Scientist: The target is the viral A-type inclusion protein from a Saprospiraceae bacterium: MRITLFLLISFFCSCNEKQKAAEPAQNPLYEEVMAIHDQVMPEMTTIHNLKKDLKALEKPETKDIILAQVKGLNDADEAMMTWMAAFKVPEDKTQEEAYLLLEKEKIKQVSDLMYASMESAKKMIDSLQIQNK

The starting antibody Fv, with its heavy chain (HC) and light chain (LC) each numbered sequentially, is: VH: EVQLQESGPSLVKPSQTLSLTCSVTGDSVSDGYWSWIRKFPGNKLEYMGYISSRGSTFYHPSLKSRISITRDTSKNQHYLQLSSVTTEDTATYYCANLLFGYWGEGTLVTVSA VL: DIVLTQSPATLSVTPGDSVSLSCRASQSVSRRLHWYQQKSHESPRLLIKYASTLESGIPSRFSGSGSGTDFTLSINSVETEDFGMYFCQQHDTLLYTFGGGTKLEIK

In silico complex, binder last:
Amino acid sequence: MRITLFLLISFFCSCNEKQKAAEPAQNPLYEEVMAIHDQVMPEMTTIHNLKKDLKALEKPETKDIILAQVKGLNDADEAMMTWMAAFKVPEDKTQEEAYLLLEKEKIKQVSDLMYASMESAKKMIDSLQIQNK
Amino acid sequence: EVQLQESGPSLVKPSQTLSLTCSVTGDSVSDGYWSWIRKFPGNKLEYMGYISSRGSTFYHPSLKSRISITRDTSKNQHYLQLSSVTTEDTATYYCANLLFGYWGEGTLVTVSA
Amino acid sequence: DIVLTQSPATLSVTPGDSVSLSCRASQSVSRRLHWYQQKSHESPRLLIKYASTLESGIPSRFSGSGSGTDFTLSINSVETEDFGMYFCQQHDTLLYTFGGGTKLEIK
């Protein structure tokens, strides 16, 4: 009687703690998706600053190439905001895994686009700064 | 340094459209995400929405039928319009760029007959 | 909507005291939480981003901790310029939400 009661109480306390920690938003695959988002999201400020740097280097002869770089940066940060606006884990648990696998690929593509746009802009800035010297 | 400043009428009558201007210096309205936030009496803050670098908008679902956020990149300004206001829209309105933590000083708008 | 509950509502202290302000989220936001300071008649000022990253130009006596649902802003040795309102903001979704604030006032 006493041992059975203690085991039941301990088991319920353990289950309650695990149940609190095992919310749907803490699915391991959800955390993988959000890890990609969280790693690249701070680079939104980098993208913004690169646009400012490019515009500060603009001359009449470089206007078109700078506008093209700025457009690429704008496309990249818009892709992130569009992804965030559409991201909603379905309430139907049977569809959750397939949804999260698809969204993992989408956020990876957004991440790749953001890093590619930043790399391209940094190379252009370096080139323009050498020419302005 | 980036500075944001709200301007517009401080008193609006019920059923009218509230119109506010955010003037931005030190950054370009065409290159960021420019938001409106309001603070109700009692210090409750509500995110209202943004306009993006491409000019696309996102609006809080509760405001979607009444809100418009627009911009004029030649004036480096963005705008809030909130239609069919009631006394419950009385608040201090802020423009902001939340990505950088930039906020305007805020402007109190009172909706009263 | 993600509800952020801040406590206490008001905290009365003497300069030199160390304090902690609490923000609790209704669901996990991982580390996607910011802390702001707002003094009377001033704009909100970003202090801490991503739960624990100190914003450039903010004094080191400010620190943030927590993850998931429970977050703390700590001020080590409060100075007279620190009195004012403090609020947390989550950015787990585009529907950003804010805490109700904690007023830090002189005793």

Colleague: Every structure and every conclusion about binding here is computed, not measured.

Scientist: What happens with HC S53->Y/F100->R and LC L94->F?

Colleague: That variant ranks far lower than the starting design, our baseline. Originally, HC S53 hydrogen-bonds to the target's D77, HC F100 rests against its T45 and H48, and LC L94 against its M84 and A85. The variant has no reliable pose, and the three effects cannot be separated.

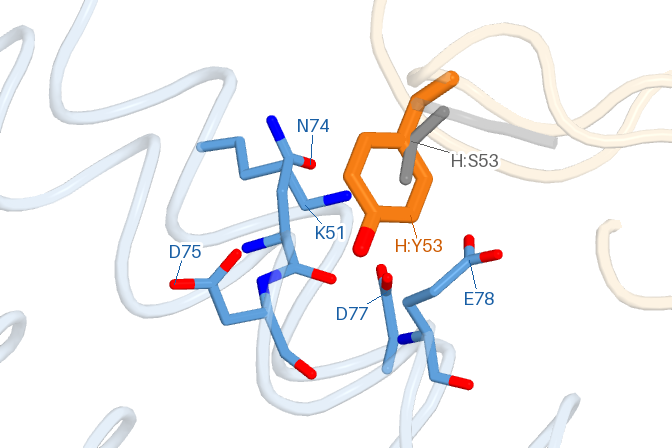
HC S53->Y overlaid on the baseline pose near target N74, D77 and E78, with the old side chain gray, the new one orange and target residues blue. These views use one predicted model apiece and draw its polar contacts as dashes; the discussion ignores those that don't recur across predictions.

Scientist: And HC F100->R alone?

Colleague: It is strongly disfavored by the calculation, again without a dependable pose. The target's T45 and H48 probably suit a nonpolar neighbor better than a charged one.

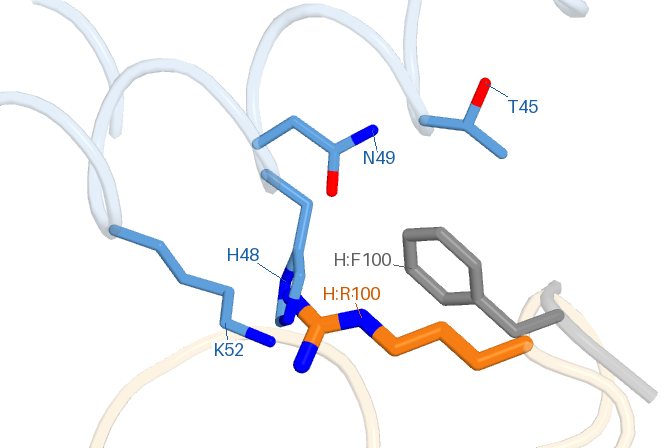
HC F100->R overlaid on the baseline pose beside target T45 and H48.

Scientist: What about HC S53->A?

Colleague: It ranks about level. Alanine trades the hydrogen bond to target D77 for packing on N74, and the pose shifts, costing HC D31 its backbone bonds to target H48 and K51. The serine hydroxyl seems dispensable here.

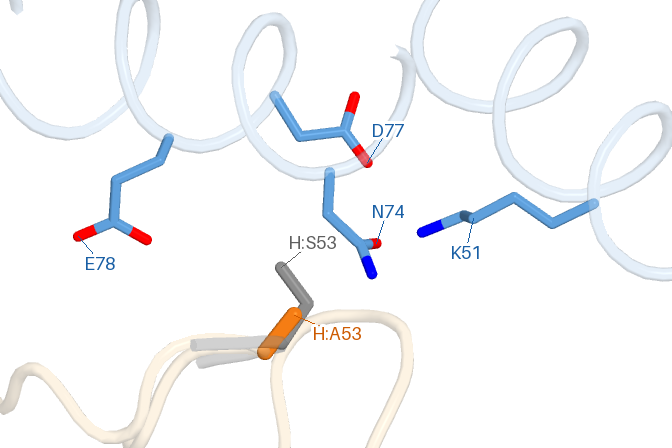
HC S53->A near target N74 and D77.

Scientist: How does HC F100->M fare?

Colleague: It is expected to enhance affinity and becomes the baseline. Methionine keeps the packing on target T45 and H48, where its flexible, nonpolar chain may fit more easily than a ring. HC D27 gains a salt bridge to target K52, and HC D31 hydrogen-bonds to target N74. However, HC D31's backbone bonds and HC S53's bond to target D77 disappear.

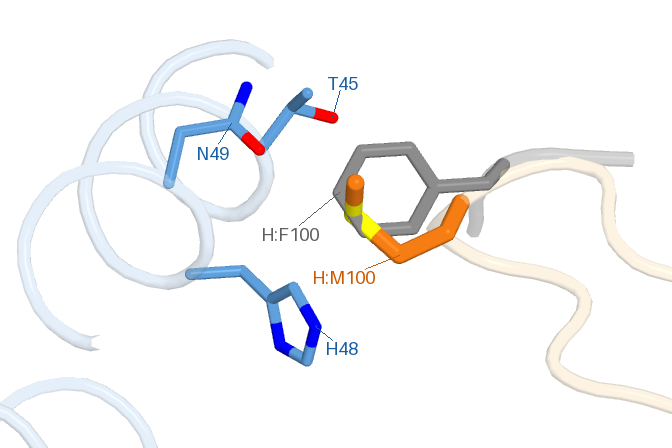
HC F100->M beside target T45 and H48.

Scientist: Suppose the charge is reversed with HC R54->E?

Colleague: The variant ranks lower. Arginine, though close to the target's positive K71, forms a salt bridge with its D75. Glutamate still touches target E78 and bonds to N74, which HC D31 releases, but it puts a negative charge beside target D75. That repulsion is the likely cost.

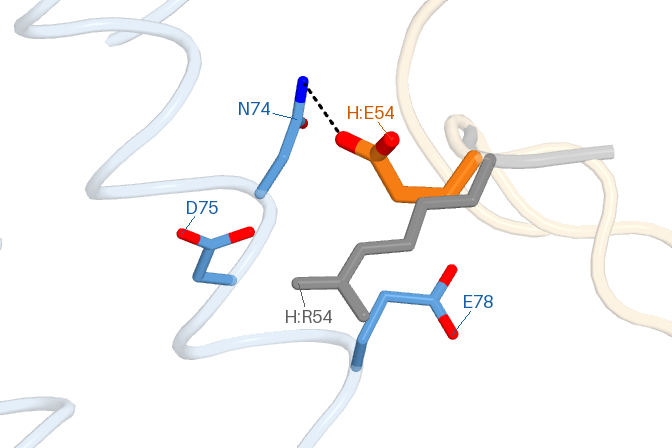
HC R54->E near target N74, D75 and E78.

Scientist: What does HC D31->W do?

Colleague: Expected affinity is essentially unchanged, so the baseline stays. Aspartate's salt bridge to target K55 and bond to N74 give way to packing along H48, K51, K52 and K55. As the pose moves, HC S53 gains a bond to target E78, while HC S30 loses one to target K55. The gains and losses apparently cancel.

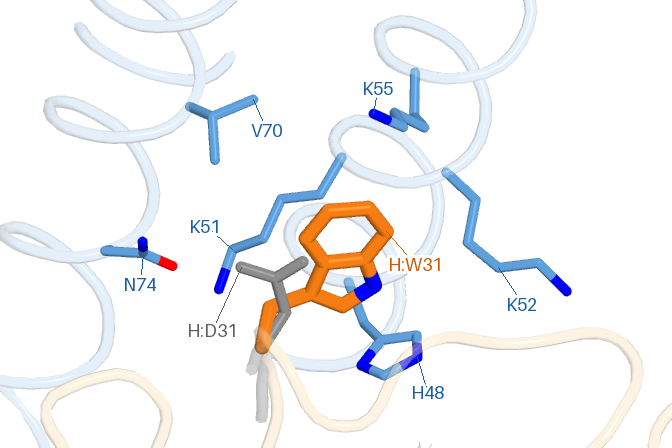
HC D31->W among target H48, K51, K52 and K55.

Scientist: And LC Y50->L/L94->Q?

Colleague: The calculation disfavors the pair. LC Y50 covers target M41 and P42, whereas leucine reaches only P42. LC L94 sits against target M81, M84 and A85, whereas glutamine merely grazes M84, F87 and K88. Reduced nonpolar packing at either position could be responsible, despite new contacts from HC L99 and LC T93.

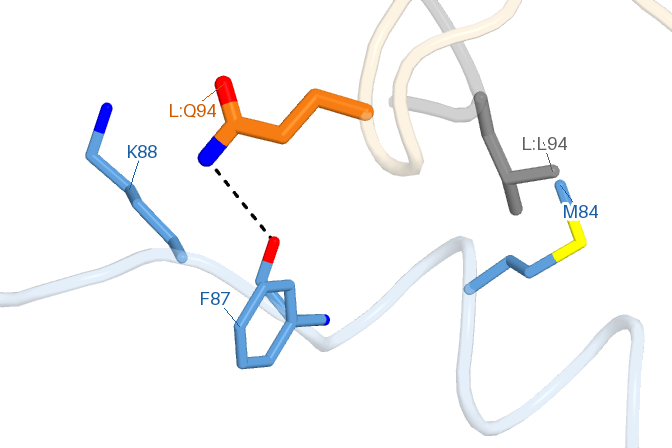
LC L94->Q near target M84, F87 and K88, with the old binder overlaid on the new pose.

Scientist: What comes of HC D31->K/S56->F/M100->E?

Colleague: It ranks far lower and has no trustworthy pose. Lysine would face target K51 and K55, phenylalanine replaces a serine that brushes target E78, and glutamate brings charge to the packing against target T45 and H48. Any of these might be the problem.

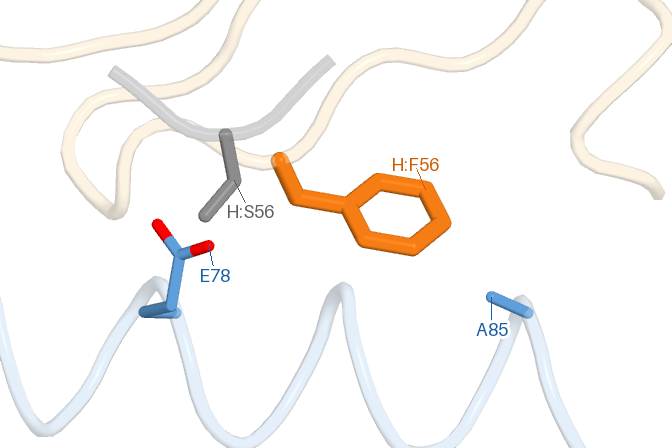
HC S56->F overlaid on the baseline pose near target E78 and A85.

Scientist: How about LC S28->E/Y50->K?

Colleague: That is expected to reduce affinity sharply. LC S28 has no stable contact, and glutamate only skims target Q26. Lysine gives up tyrosine's packing on target M41 and P42 for faint contact with D38 and P42, and the pose shifts. Losing the ring is a plausible cause, though it is not isolated.

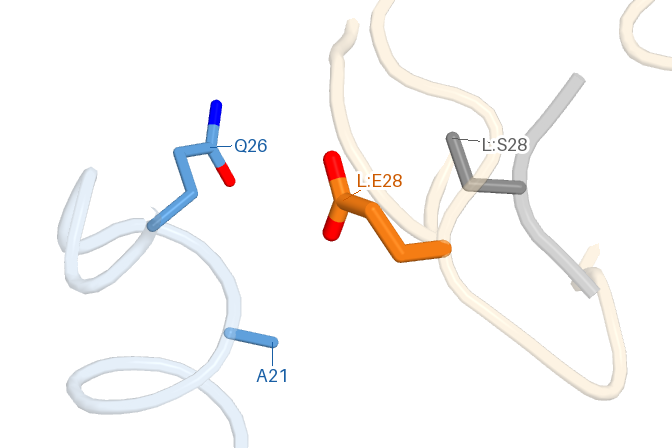
LC S28->E near target A21 and Q26.

Scientist: What about HC D31->W/Y33->P with LC H91->G?

Colleague: This combination ranks higher and becomes the baseline. Tryptophan lies along target K51, K52 and K55, whose long aliphatic stems suit a broad ring. Proline keeps tyrosine's contact with target M81 but drops its hydrogen bonds to D77 and E78, and glycine gives up histidine's packing on target M41.

Scientist: How does that add up?

Colleague: The smaller residues may let the binder settle differently. In the shifted pose, HC Y50, S53 and R54 gain hydrogen bonds to target M81, D77 and E78 respectively, although HC G26 and S30 lose theirs to target K52 and K55. Tryptophan alone is neutral, so the gain seems to need at least one of the other substitutions.

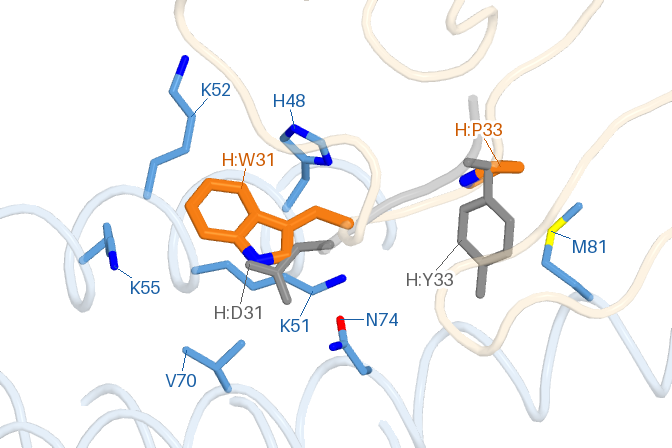
HC D31->W/Y33->P near target K51, K52, K55 and M81.

Scientist: And HC S53->Y/S56->Y with LC R32->K?

Colleague: They are heavily disfavored, and no convincing pose emerges. In the baseline, the serines bond to target D77 and E78, and the arginine pairs with target D38. Tyrosines may crowd that helix, or lysine may pair less well.

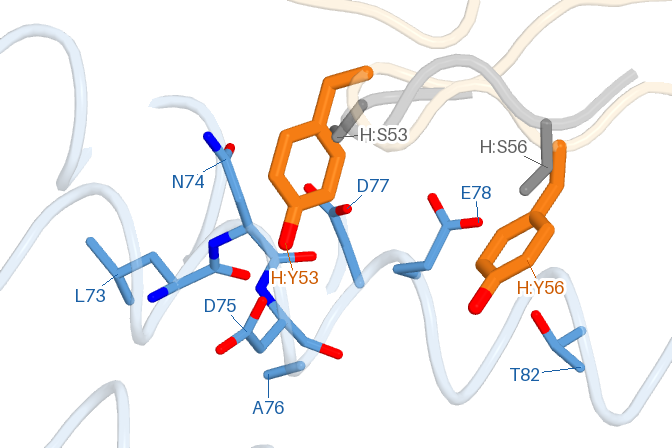
HC S53->Y/S56->Y overlaid on the baseline pose near target N74, D77 and E78.

Scientist: What does HC S53->K with LC L94->N give?

Colleague: A far lower rank, with the pose unresolved. Lysine could in principle pair with target D77, but it is much longer than serine and would sit near target K51. Asparagine makes the contact with target M84 and A85 polar. Neither can be singled out.

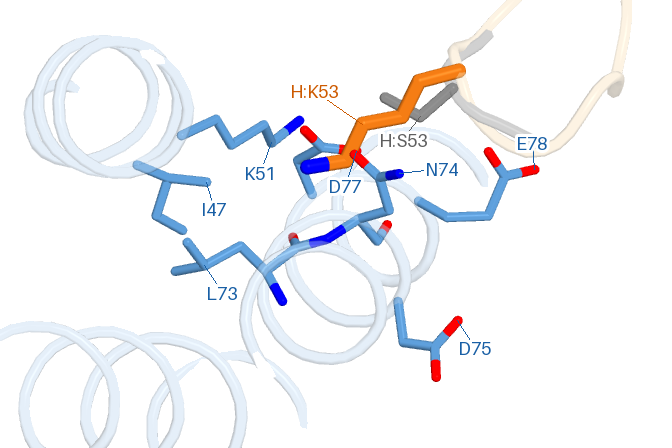
HC S53->K overlaid on the baseline pose near target K51, N74 and D77.

Scientist: How does HC L99->K do?

Colleague: Expected affinity falls steeply. Leucine packs against target M44, while lysine finds no lasting partner. The pose moves, breaking the links from HC Y50, S53 and R54 to target M81, D77 and D75. This nonpolar spot seems unable to accommodate the charge.

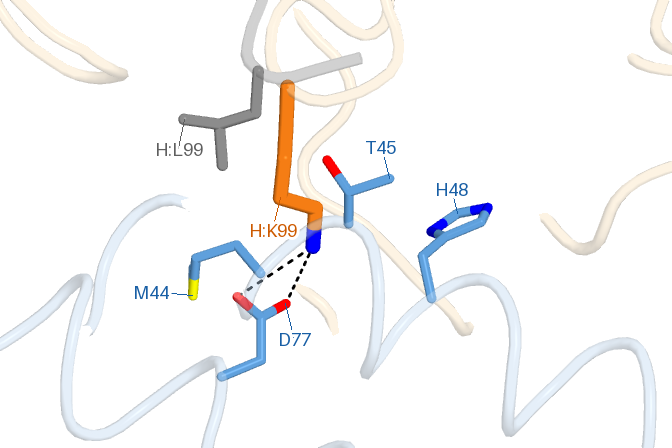
HC L99->K near target M44 and T45, with the old binder overlaid on the new pose.

Scientist: And HC R54->T?

Colleague: The calculation has no clear preference, so arginine stays. Threonine loses the salt bridge to target D75 but still packs against and bonds to E78. This suggests that glutamate's penalty comes from its charge more than from the missing bridge.

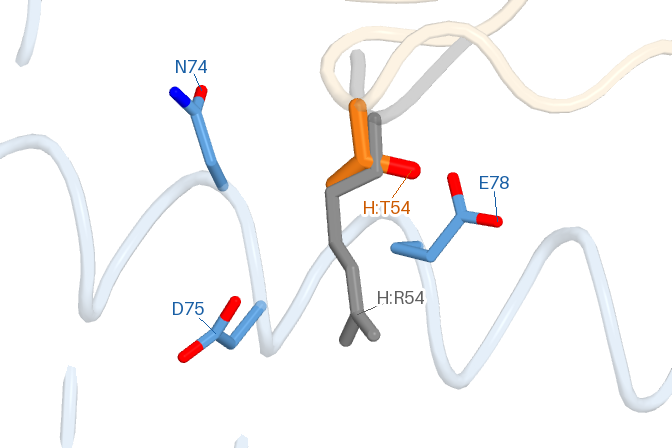
HC R54->T near target D75 and E78.

Scientist: What about HC P33->L?

Colleague: It ranks far lower, with no reliable pose. Leucine should suit proline's partner, target M81, and the larger tyrosine fits in earlier baselines, so contacts do not explain this. The present arrangement may depend on proline's backbone constraint.

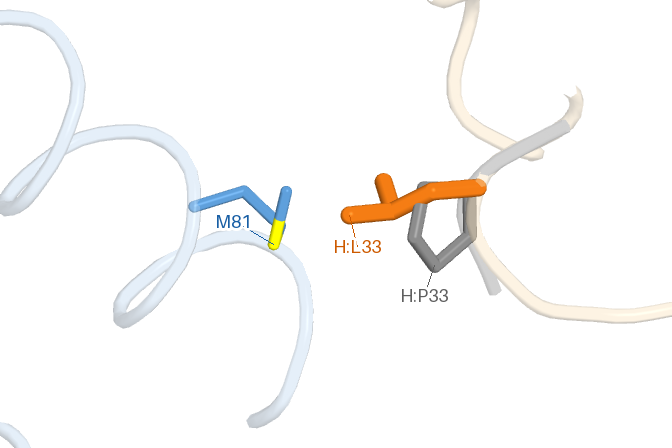
HC P33->L overlaid on the baseline pose beside target M81.

Scientist: What happens with HC Y50->D/S53->D/R54->L?

Colleague: The calculation strongly disfavors it. HC D50 loses tyrosine's packing and hydrogen bond with target M81. HC D53 gains a salt bridge to target K51 but sits near the negative D77, serine's former partner. HC L54 still touches target E78 but cannot pair with D75. The pose shifts, and lost packing and repulsion may both contribute.

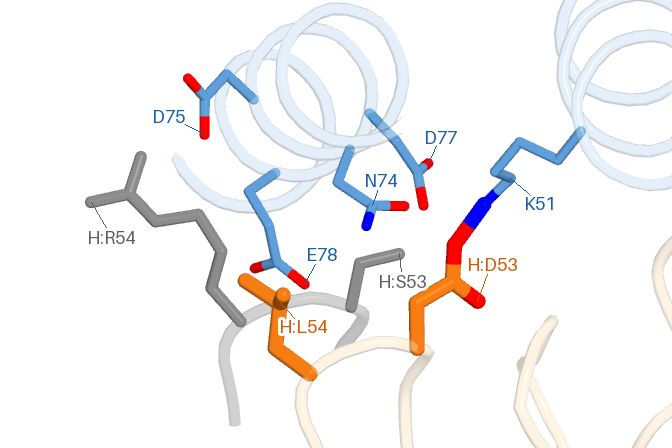
HC S53->D/R54->L near target K51, D75, D77 and E78.

Scientist: And HC L99->Y with LC D92->P?

Colleague: The pair is expected to enhance affinity and is carried forward. Where leucine packs only on target M44, tyrosine spans M41, M44 and M81 and makes a backbone hydrogen bond to T45. HC W31 also gains a backbone bond to target H48. Proline, like the aspartate it replaces, only brushes the target around H37 and M84. Filling the methionine patch is a plausible explanation, but proline could also help by shaping its loop.

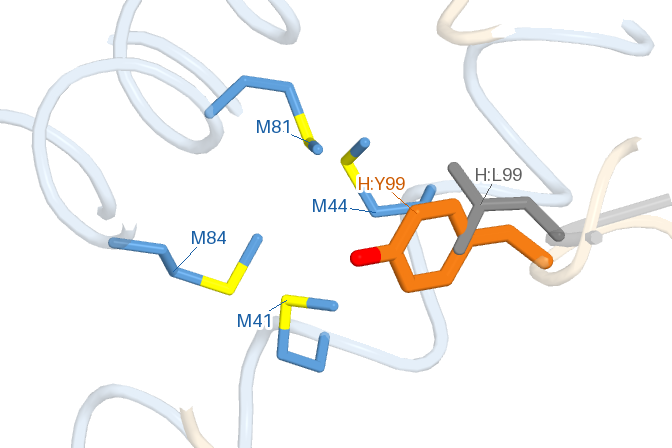
HC L99->Y among target M41, M44, M81 and M84.

Scientist: Which design is best overall?

Colleague: That one, carrying HC D31->W/Y33->P/L99->Y/F100->M and LC H91->G/D92->P. It ranks far higher than the start, with a confidently predicted interface: VH: EVQLQESGPSLVKPSQTLSLTCSVTGDSVSWGPWSWIRKFPGNKLEYMGYISSRGSTFYHPSLKSRISITRDTSKNQHYLQLSSVTTEDTATYYCANLYMGYWGEGTLVTVSA VL: DIVLTQSPATLSVTPGDSVSLSCRASQSVSRRLHWYQQKSHESPRLLIKYASTLESGIPSRFSGSGSGTDFTLSINSVETEDFGMYFCQQGPTLLYTFGGGTKLEIK

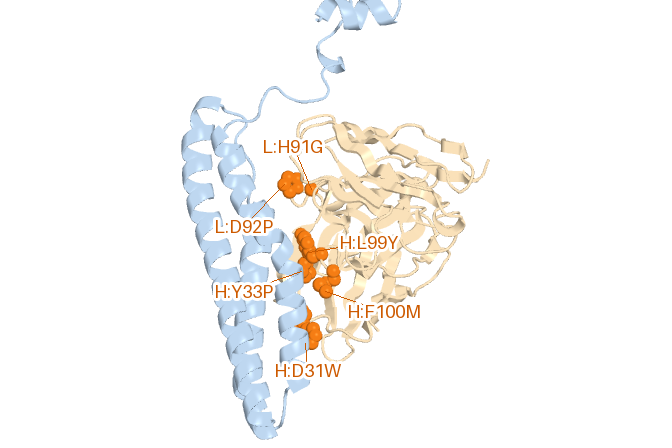
The final complex, with the target pale blue, the binder pale orange and side chains that differ from the start as orange spheres.

Scientist: So what does this target want from a binder?

Colleague: The predictions favor uncharged packing at the center: tyrosine at HC 99 against the target's methionines, methionine at HC 100 against target T45 and H48, and, in this pose, proline at HC 33 and tyrosine at HC 50 against target M81. They also support keeping LC Y50 on target P42 and LC L94 on target M84 and A85, though those change only in combinations.

Around that core, the best design sets HC W31 and D27 against the target's lysines, LC R32 against target D38, and serines at HC 52, 53 and 56 against target D77 and E78. HC 54 accepts arginine or threonine. The predictions argue against positive charge at HC 99 or 100, negative charge at HC 54, leucine in place of HC P33 and, less certainly, bulky residues at HC 53 or 56.